User: Which surface does this 66-residue minibinder cover on its target, an NlpC/P60 domain-containing protein from Alcaligenaceae?

Target: MSIDFLLGRVYDRKTNNCLHFAADAWEHLTGDRRLHQVKEEDFAAGRLSTLFRGMRKLSGPSMFPSIALMETLHGDAHIAVCVRGRLLHINESGASFFPVEAQTALYRNMRFYA

Starting binder: DEYARRARRLLNRWFYAFEDGGAVDELADDAKDFYLEIARKMNQPLSEEARAYLRIIERYVLAYLQ

Modelled complex:
Amino acid sequence: MSIDFLLGRVYDRKTNNCLHFAADAWEHLTGDRRLHQVKEEDFAAGRLSTLFRGMRKLSGPSMFPSIALMETLHGDAHIAVCVRGRLLHINESGASFFPVEAQTALYRNMRFYA
Amino acid sequence: DEYARRARRLLNRWFYAFEDGGAVDELADDAKDFYLEIARKMNQPLSEEARAYLRIIERYVLAYLQ
């Protein structure tokens, strides 16, 4: 399933931030719309327990779709979708789909759920 | 940050072409040109994001040419 249409998206704090983008990507890859229901204040505070009810924490990156939670170097919450060992996410410079290990220079404390 | 955006686009093209069997040699030449352009601007500060992407270019793209 192609993700090329997501890579052209433009970051917007109010309408297309990391959570909005991850919700779209997760729905595209899995059909699951639950990320769209997560409020930004709950995401920023780490209050995600109801979202992950029925999901398990993985030992690391996955080839199948999983939700990746992490922090920026400034400590802000960040979210991506992991698939094929890569992170599909958006930040202020744009959307990217790089190997997970390439992203450790910008993000830390990565946890994966599926 | 202009350098971060340019580096990100180059890396997206690289990882896409590499998996899809595309012409990676041309992209590697683009990466060398980009690296040299930044080297010529030694006095211009680079963001943390731009520096991180340049390390990724060095590790994955430039290393491929060796």

Reply: Mainly the target's stretch from Asn91 to Leu106, which runs through strands and a loop into a helix. The binder's first helix lies along target Ser93 to Pro99 and reaches Asp4, Arg84 and Arg86, while its third helix meets target Asn91, Ser93, Phe98, Ala102 and Leu106. All structures and binding effects here are computed rather than measured.

User: Binder Phe15 rests against target Phe98 and Pro99. Is Phe15 to Ile enhancing, neutral or detrimental?

Reply: Strongly detrimental in the prediction, so the start remains the running best. The mutant cannot be placed reliably on the target. A shorter, branched side chain probably cannot replace the broad ring against Phe98 and Pro99.

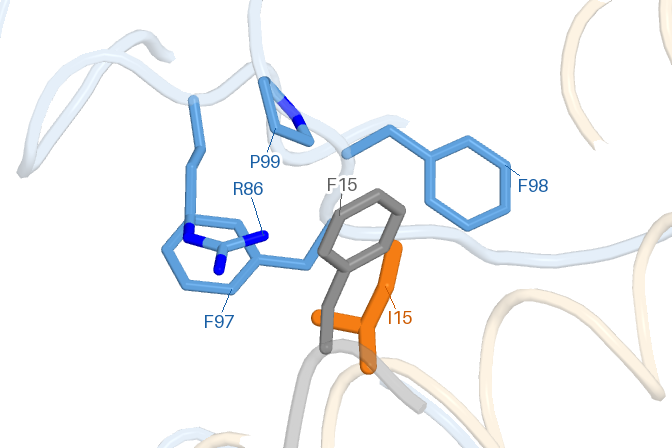
Phe15 to Ile, with the old side chain gray, the new one orange, and target Arg86, Phe97, Phe98 and Pro99 blue. In every panel, a dashed line is a polar contact in that particular model; the description keeps to bonds found in a majority of the models.

User: Binder Glu49 hydrogen-bonds to target Asn91 and Ser93 and touches Leu106. Weaker or stronger with Glu49 to Leu?

Reply: Much stronger, as modelled, and this becomes the running best. Leucine nestles against the same three residues, while new hydrogen bonds link binder Glu48 to target His74 and binder Tyr53 to target Ser93. A nonpolar side chain likely suits the space beside Leu106 better than a charge that must shed water.

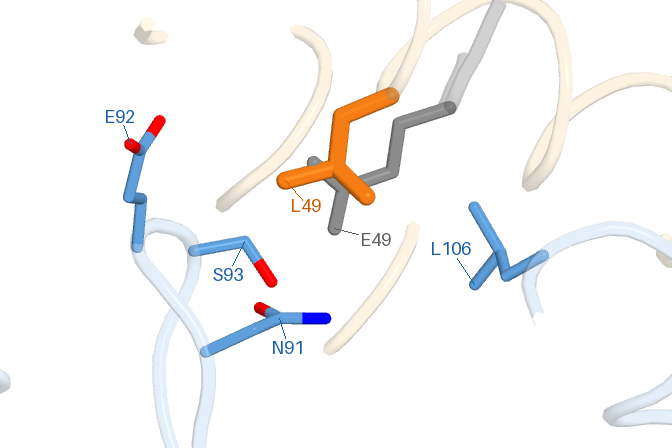
Glu49 to Leu, beside target Asn91, Glu92, Ser93 and Leu106.

User: Binder Leu49 now contacts target Asn91, Ser93 and Leu106. Should I worry about Leu49 to Gly?

Reply: Yes, binding is predicted to worsen greatly, so leucine stays. Glycine only grazes Leu106, and three other contacts go: binder Glu48, Tyr53 and Ile56 lose their packing on target His74, bond to Ser93 and packing on Ala105, respectively. Leucine's bulk seems to help seat its neighbours.

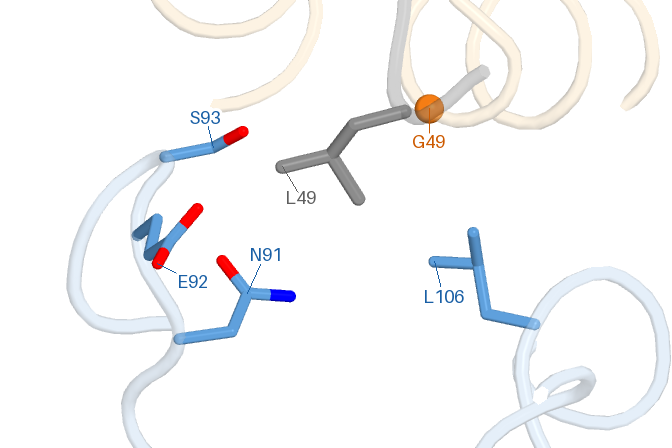
Leu49 to Gly, beside target Asn91, Glu92, Ser93 and Leu106.

User: Binder Ala52 touches target Leu106, and binder Tyr60 touches target Ala102. Do Ala52 to Gly and Tyr60 to Phe together weaken or strengthen the grip?

Reply: They strengthen the predicted grip, and both join the running best. Gly52 just brushes target Ala105 and Leu106, while Phe60 lies against Glu101 and Ala102. Binder Asn12 also reaches target Phe98, and binder Glu48 reaches target Leu73. Trimming a methyl and a hydroxyl may allow a closer fit, but this mutant cannot separate their effects.

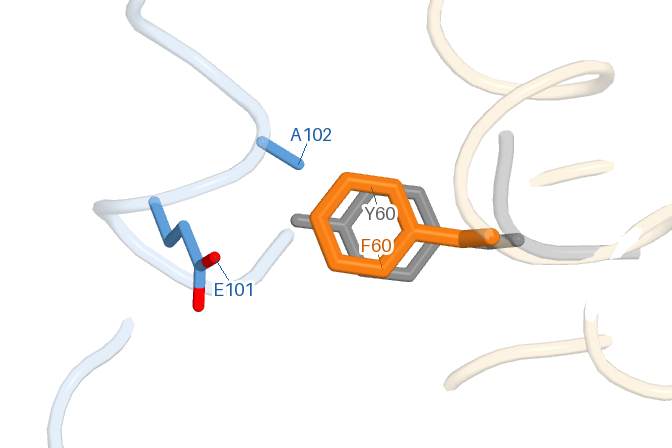
Tyr60 to Phe, beside target Glu101 and Ala102.

User: Binder Arg55 hydrogen-bonds to the backbone of target Ala105. Characterise the outcome of Arg55 to Thr.

Reply: Predicted binding is essentially unchanged, and the edit is not kept. Threonine leans on Ala105 instead, which suggests that the hydrogen bond is replaceable.

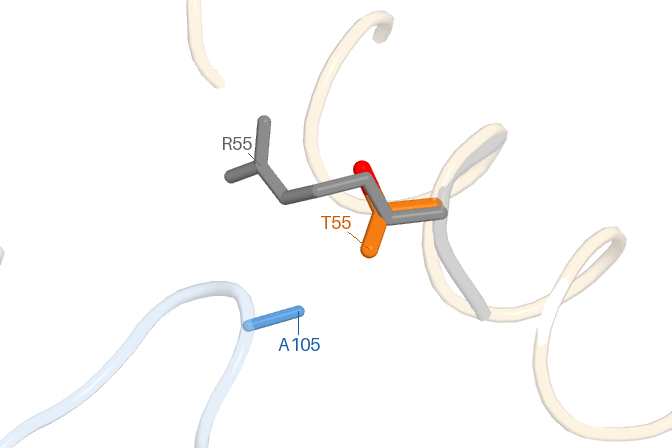
Arg55 to Thr, beside target Ala105.

User: Binder Tyr16 hydrogen-bonds to target Asp4, and binder Phe60 contacts target Glu101 and Ala102. How would you classify Tyr16 to Lys with Phe60 to Tyr?

Reply: Neutral by prediction, so the running best stands. Lys16 forms a salt bridge with Asp4, Tyr60 touches only Ala102, and binder Arg8 adds contact with target Ala95. The edits may each matter little, or they may offset one another.

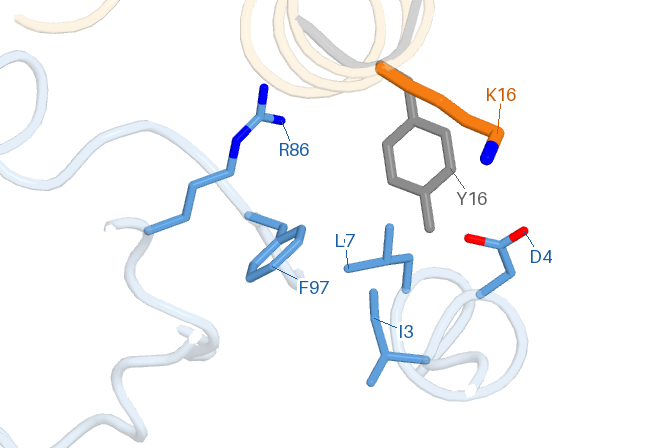
Tyr16 to Lys, near target Ile3, Asp4, Leu7, Arg86 and Phe97.

User: Binder Arg8 hydrogen-bonds to the target backbone at Ser93 and Ala95 and lies along Ser93, Gly94 and Ser96. Binder Phe60 meets target Glu101 and Ala102. Weaker or stronger with Arg8 to Phe and Phe60 to Arg?

Reply: Far weaker, as computed, and neither is kept. Phe8 retains the packing and adds target Phe98, but the backbone bonds vanish. Arg60 scarcely reaches target Pro99, Glu101 and Ala102. Binder Arg5 loses target Ser93, and binder Asn12 loses its bond to target Ala95 and contact with Ser96. The cause could be the broken hydrogen-bond network, the missing ring at position 60, or both.

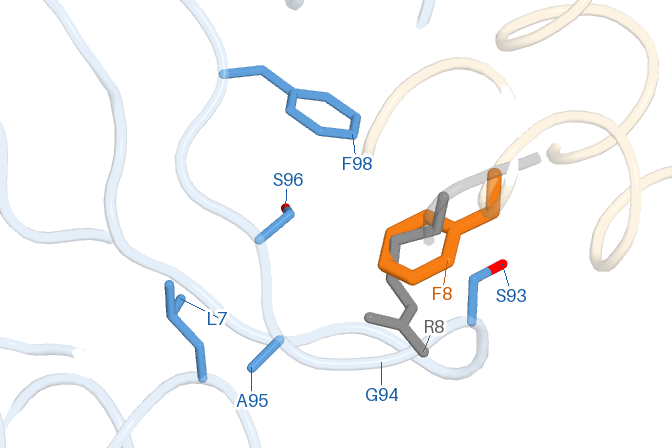
Arg8 to Phe, near target Ser93, Gly94, Ala95, Ser96 and Phe98.

User: Should I worry about Tyr16 to Lys alone, given that tyrosine's hydrogen bond to target Asp4?

Reply: No, it is predicted to leave binding about the same, and the running best is unchanged. Lysine makes the salt bridge to Asp4, binder Arg8 gains target Ala95, and binder Asn12 loses target Phe98. In this setting, one polar link seems about as useful as the other.

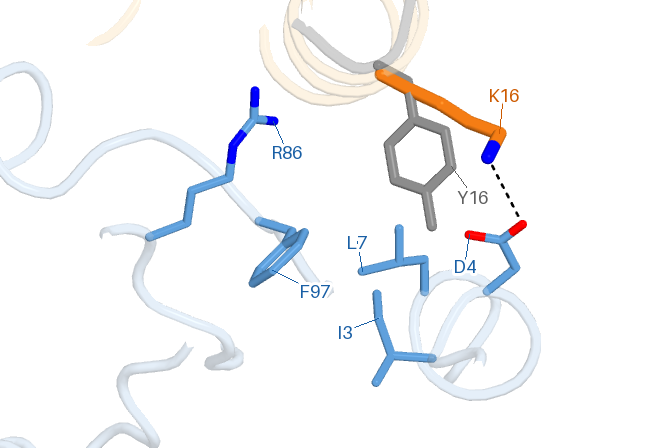
Tyr16 to Lys, with target Asp4 and nearby Ile3, Leu7, Arg86 and Phe97.

User: Binder Ala39, in the second helix, has no lasting target contact, while binder Tyr16 bonds to target Asp4. Does Tyr16 to Lys with Ala39 to Lys weaken or strengthen the grip?

Reply: It strengthens the modelled grip, and both lysines enter the running best. Lys16 pairs with Asp4 and binder Arg8 gains target Ala95, but Lys39 forms no stable contact with the target. Since Lys16 alone is neutral, Lys39 appears to contribute in this combination, though the contacts do not explain how.

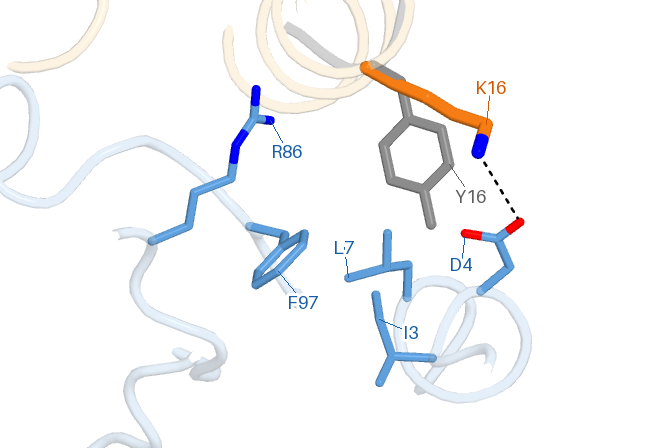
Tyr16 to Lys, among target Ile3, Asp4, Leu7, Arg86 and Phe97.

User: Binder Lys16 now pairs with target Asp4. Characterise the outcome of Lys16 to Tyr, leaving binder Lys39 in place.

Reply: Predicted binding is greatly impaired, so Lys16 stays. The tyrosine does not recover its bond to Asp4 and only skims target Arg86. Lys39 is therefore not sufficient, and the gain seems to need both lysines. Why tyrosine fares so differently with Lys39 present is unclear.

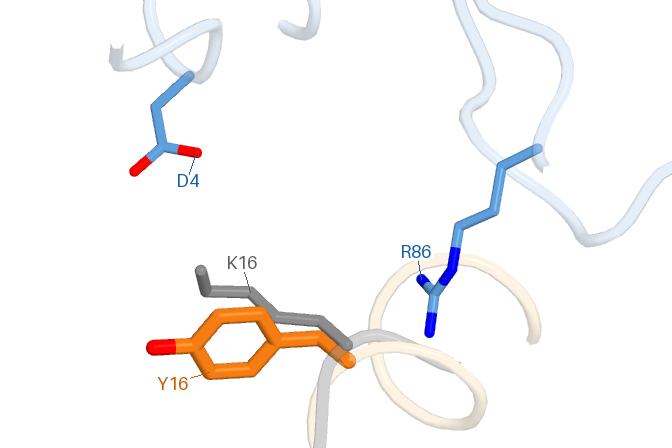
Lys16 to Tyr, near target Asp4 and Arg86.

User: Binder Leu27, in the second helix, makes no consistent target contact, and binder Arg55 bonds to the backbone of target Ala105. Is Leu27 to Ala with Arg55 to Thr enhancing, neutral or detrimental?

Reply: Neutral in the prediction, and neither is carried forward. Thr55 again rests on Ala105, and Ala27 has no steady partner on the target. Both positions appear to tolerate a smaller side chain.

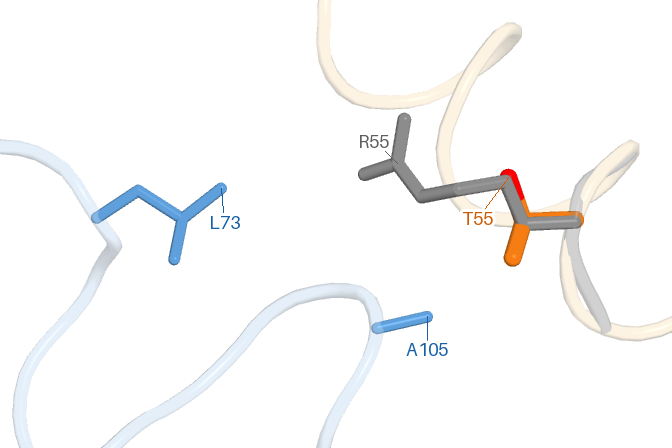
Arg55 to Thr, near target Leu73 and Ala105.

User: Weaker or stronger with only Leu27 to Ala, at that position outside the interface?

Reply: Neither, as modelled, so the running best keeps Leu27. Alanine likewise makes no lasting target contact. This argues against two opposing effects having cancelled in the previous mutant.

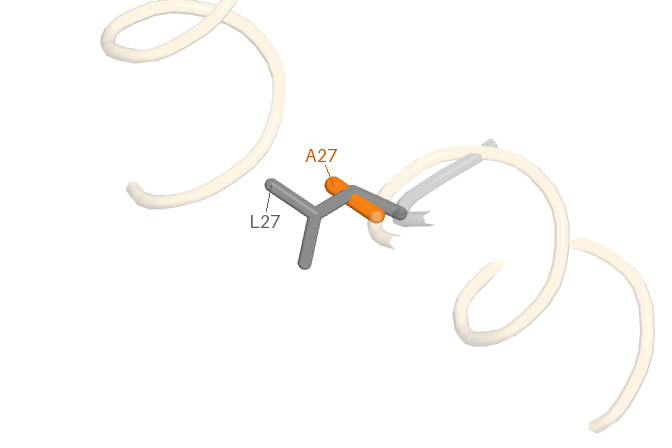
Leu27 to Ala, with no target residue close enough to be drawn.

User: Binder Arg55 bonds to target Ala105, and binder Phe60 lies against target Glu101 and Ala102. Should I worry about Arg55 to Thr with Phe60 to Tyr?

Reply: No, binding is expected to stay about level, and the running best stands. Thr55 touches Ala105, while Tyr60 contacts Ala102 and hydrogen-bonds to its backbone. Either aromatic ring seems acceptable here, another reason not to credit the earlier gain to Phe60 alone.

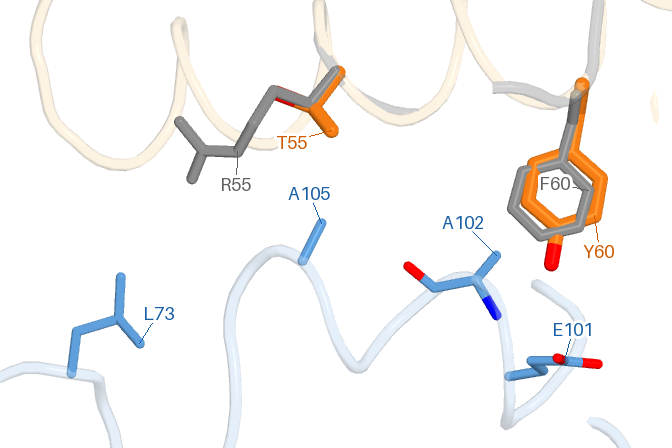
Phe60 to Tyr and Arg55 to Thr, near target Leu73, Glu101, Ala102 and Ala105.

User: Binder Glu19 forms salt bridges with target Arg84 and Arg86 and lies against the latter. Does Glu19 to Ala weaken or strengthen the grip?

Reply: It weakens the predicted grip, so Glu19 stays. Alanine loses both bridges and hardly reaches Arg86. This positively charged patch likely needs an acidic side chain long enough to engage both arginines.

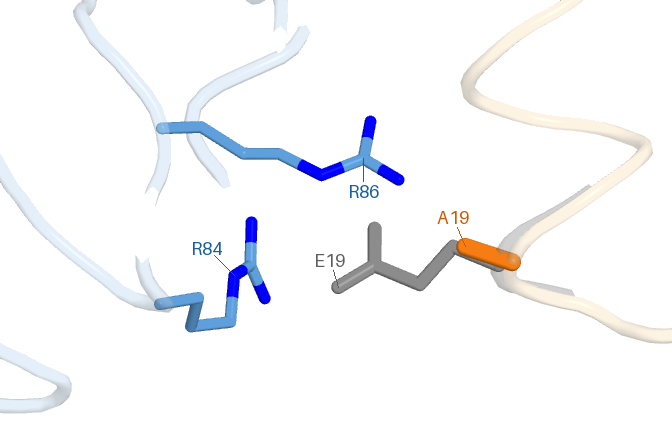
Glu19 to Ala, beside target Arg84 and Arg86.

User: Binder Tyr53 hydrogen-bonds to target Asn91 and Ser93 and presses against Phe98 and Leu106. Characterise the outcome of Tyr53 to Leu.

Reply: Computed binding is impaired, and Tyr53 stays. Leucine keeps the two nonpolar contacts but loses both hydrogen bonds. Binder Leu49 picks up target Glu92 and Ser93, while binder Arg55 loses its bond to target Ala105. Tyrosine probably suits this mixed site because its ring covers the nonpolar part and its hydroxyl reaches the polar edge.

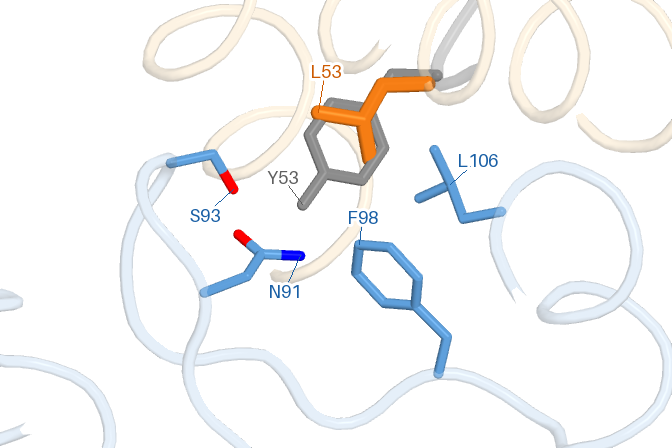
Tyr53 to Leu, among target Asn91, Ser93, Phe98 and Leu106.

User: Binder Tyr53 has those same four partners, and binder Ile56 contacts target Phe98, Ala102 and Ala105. How would you classify Tyr53 to Ile with Ile56 to Arg?

Reply: Severely detrimental by prediction, and neither is kept. No dependable bound arrangement emerges, so the new contacts are unknown. Losing the tyrosine while pushing a long, charged side chain into a nonpolar patch is a plausible cause, though the arginine's own effect is not isolated.

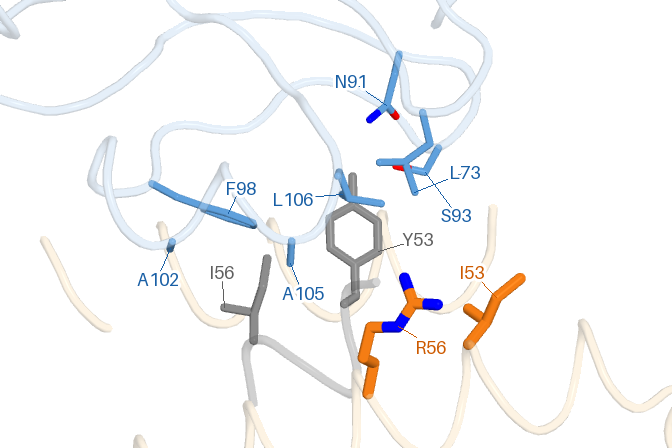
Tyr53 to Ile and Ile56 to Arg, laid onto the earlier design's pose near target Asn91, Ser93, Phe98, Ala102, Ala105 and Leu106.

User: In the running best, binder Leu49 sits against target Asn91 and Leu106. Weaker or stronger with Leu49 to Asn?

Reply: Weaker, as predicted, so leucine remains. Asparagine hydrogen-bonds to target Ser93 but gives up leucine's packing. Binder Tyr53 loses its own bond to Ser93, and binder Arg8 loses contact with target Ser96. As with glutamate, a polar group here may compete with Tyr53 while offering less nonpolar surface.

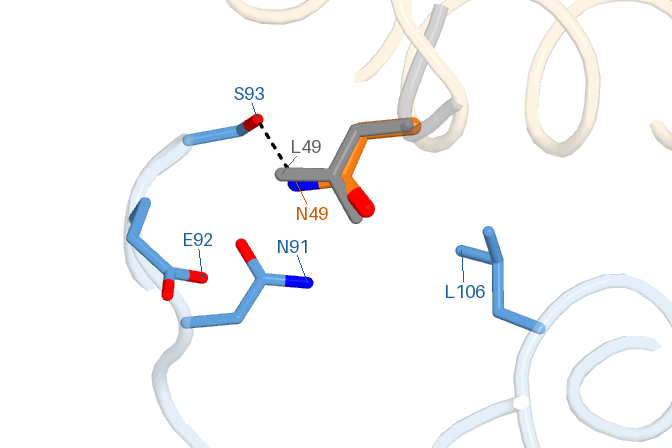
Leu49 to Asn, beside target Asn91, Glu92, Ser93 and Leu106.

User: Binder Glu19 bridges target Arg84 and Arg86, and binder Arg55 bonds to target Ala105. Should I worry about Glu19 to Ala with Arg55 to Thr?

Reply: Yes, binding is predicted to worsen, and the running best stands. Ala19 makes only glancing contact with Arg86, and Thr55 rests on Ala105. The lost salt bridges are the likely cause, since Glu19 to Ala is harmful alone and Arg55 to Thr is neutral elsewhere.

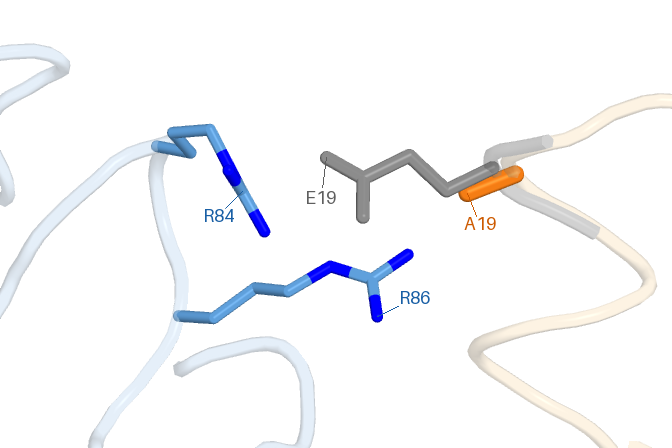
Glu19 to Ala, with target Arg84 and Arg86.

User: Which design is best overall?

Reply: The one carrying Tyr16 to Lys, Ala39 to Lys, Glu49 to Leu, Ala52 to Gly and Tyr60 to Phe. It is predicted to bind far better than the start, and its interface is modelled with confidence.

Final binder: DEYARRARRLLNRWFKAFEDGGAVDELADDAKDFYLEIKRKMNQPLSELARGYLRIIERFVLAYLQ

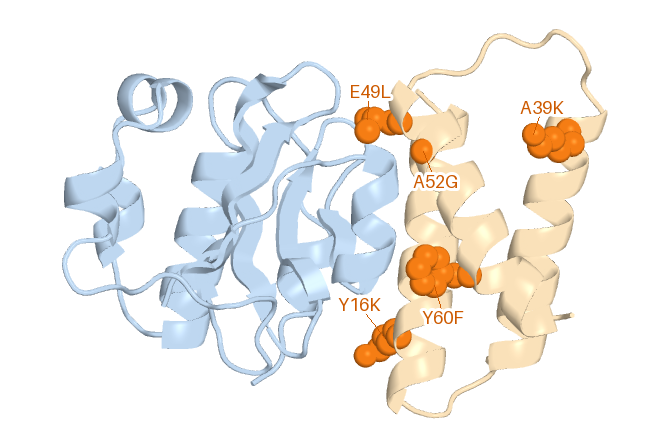
The whole final complex, with the target pale blue, the binder pale orange, and side chains that differ from the start as orange spheres.

User: What does this target want from a binder?

Reply: The predictions favor nonpolar cover over target Phe98, Pro99, Ala102 and Leu106. On the binder, that means an aromatic ring at 15, leucine at 49, a tyrosine at 53 that also bonds to target Asn91 and Ser93, probably a hydrophobic residue at 56, and Phe or Tyr at 60.

Around that core, they favor matched charges: binder Glu19 facing target Arg84 and Arg86, and binder Lys16 facing target Asp4, the latter helping only alongside binder Lys39. Binder Arg8 and Asn12 supply hydrogen bonds to the target backbone, though neither is edited alone. Binder positions 27 and 55 tolerate the smaller residues tried.

The predictions argue against Ile at 15, Gly, Asn or Glu at 49, Leu at 53, Ala at 19, and Tyr at 16 once Lys39 is present. They also disfavor the pairs Phe8 with Arg60 and Ile53 with Arg56, each of which removes hydrogen-bonding groups and puts a charge where a nonpolar side chain meets the target.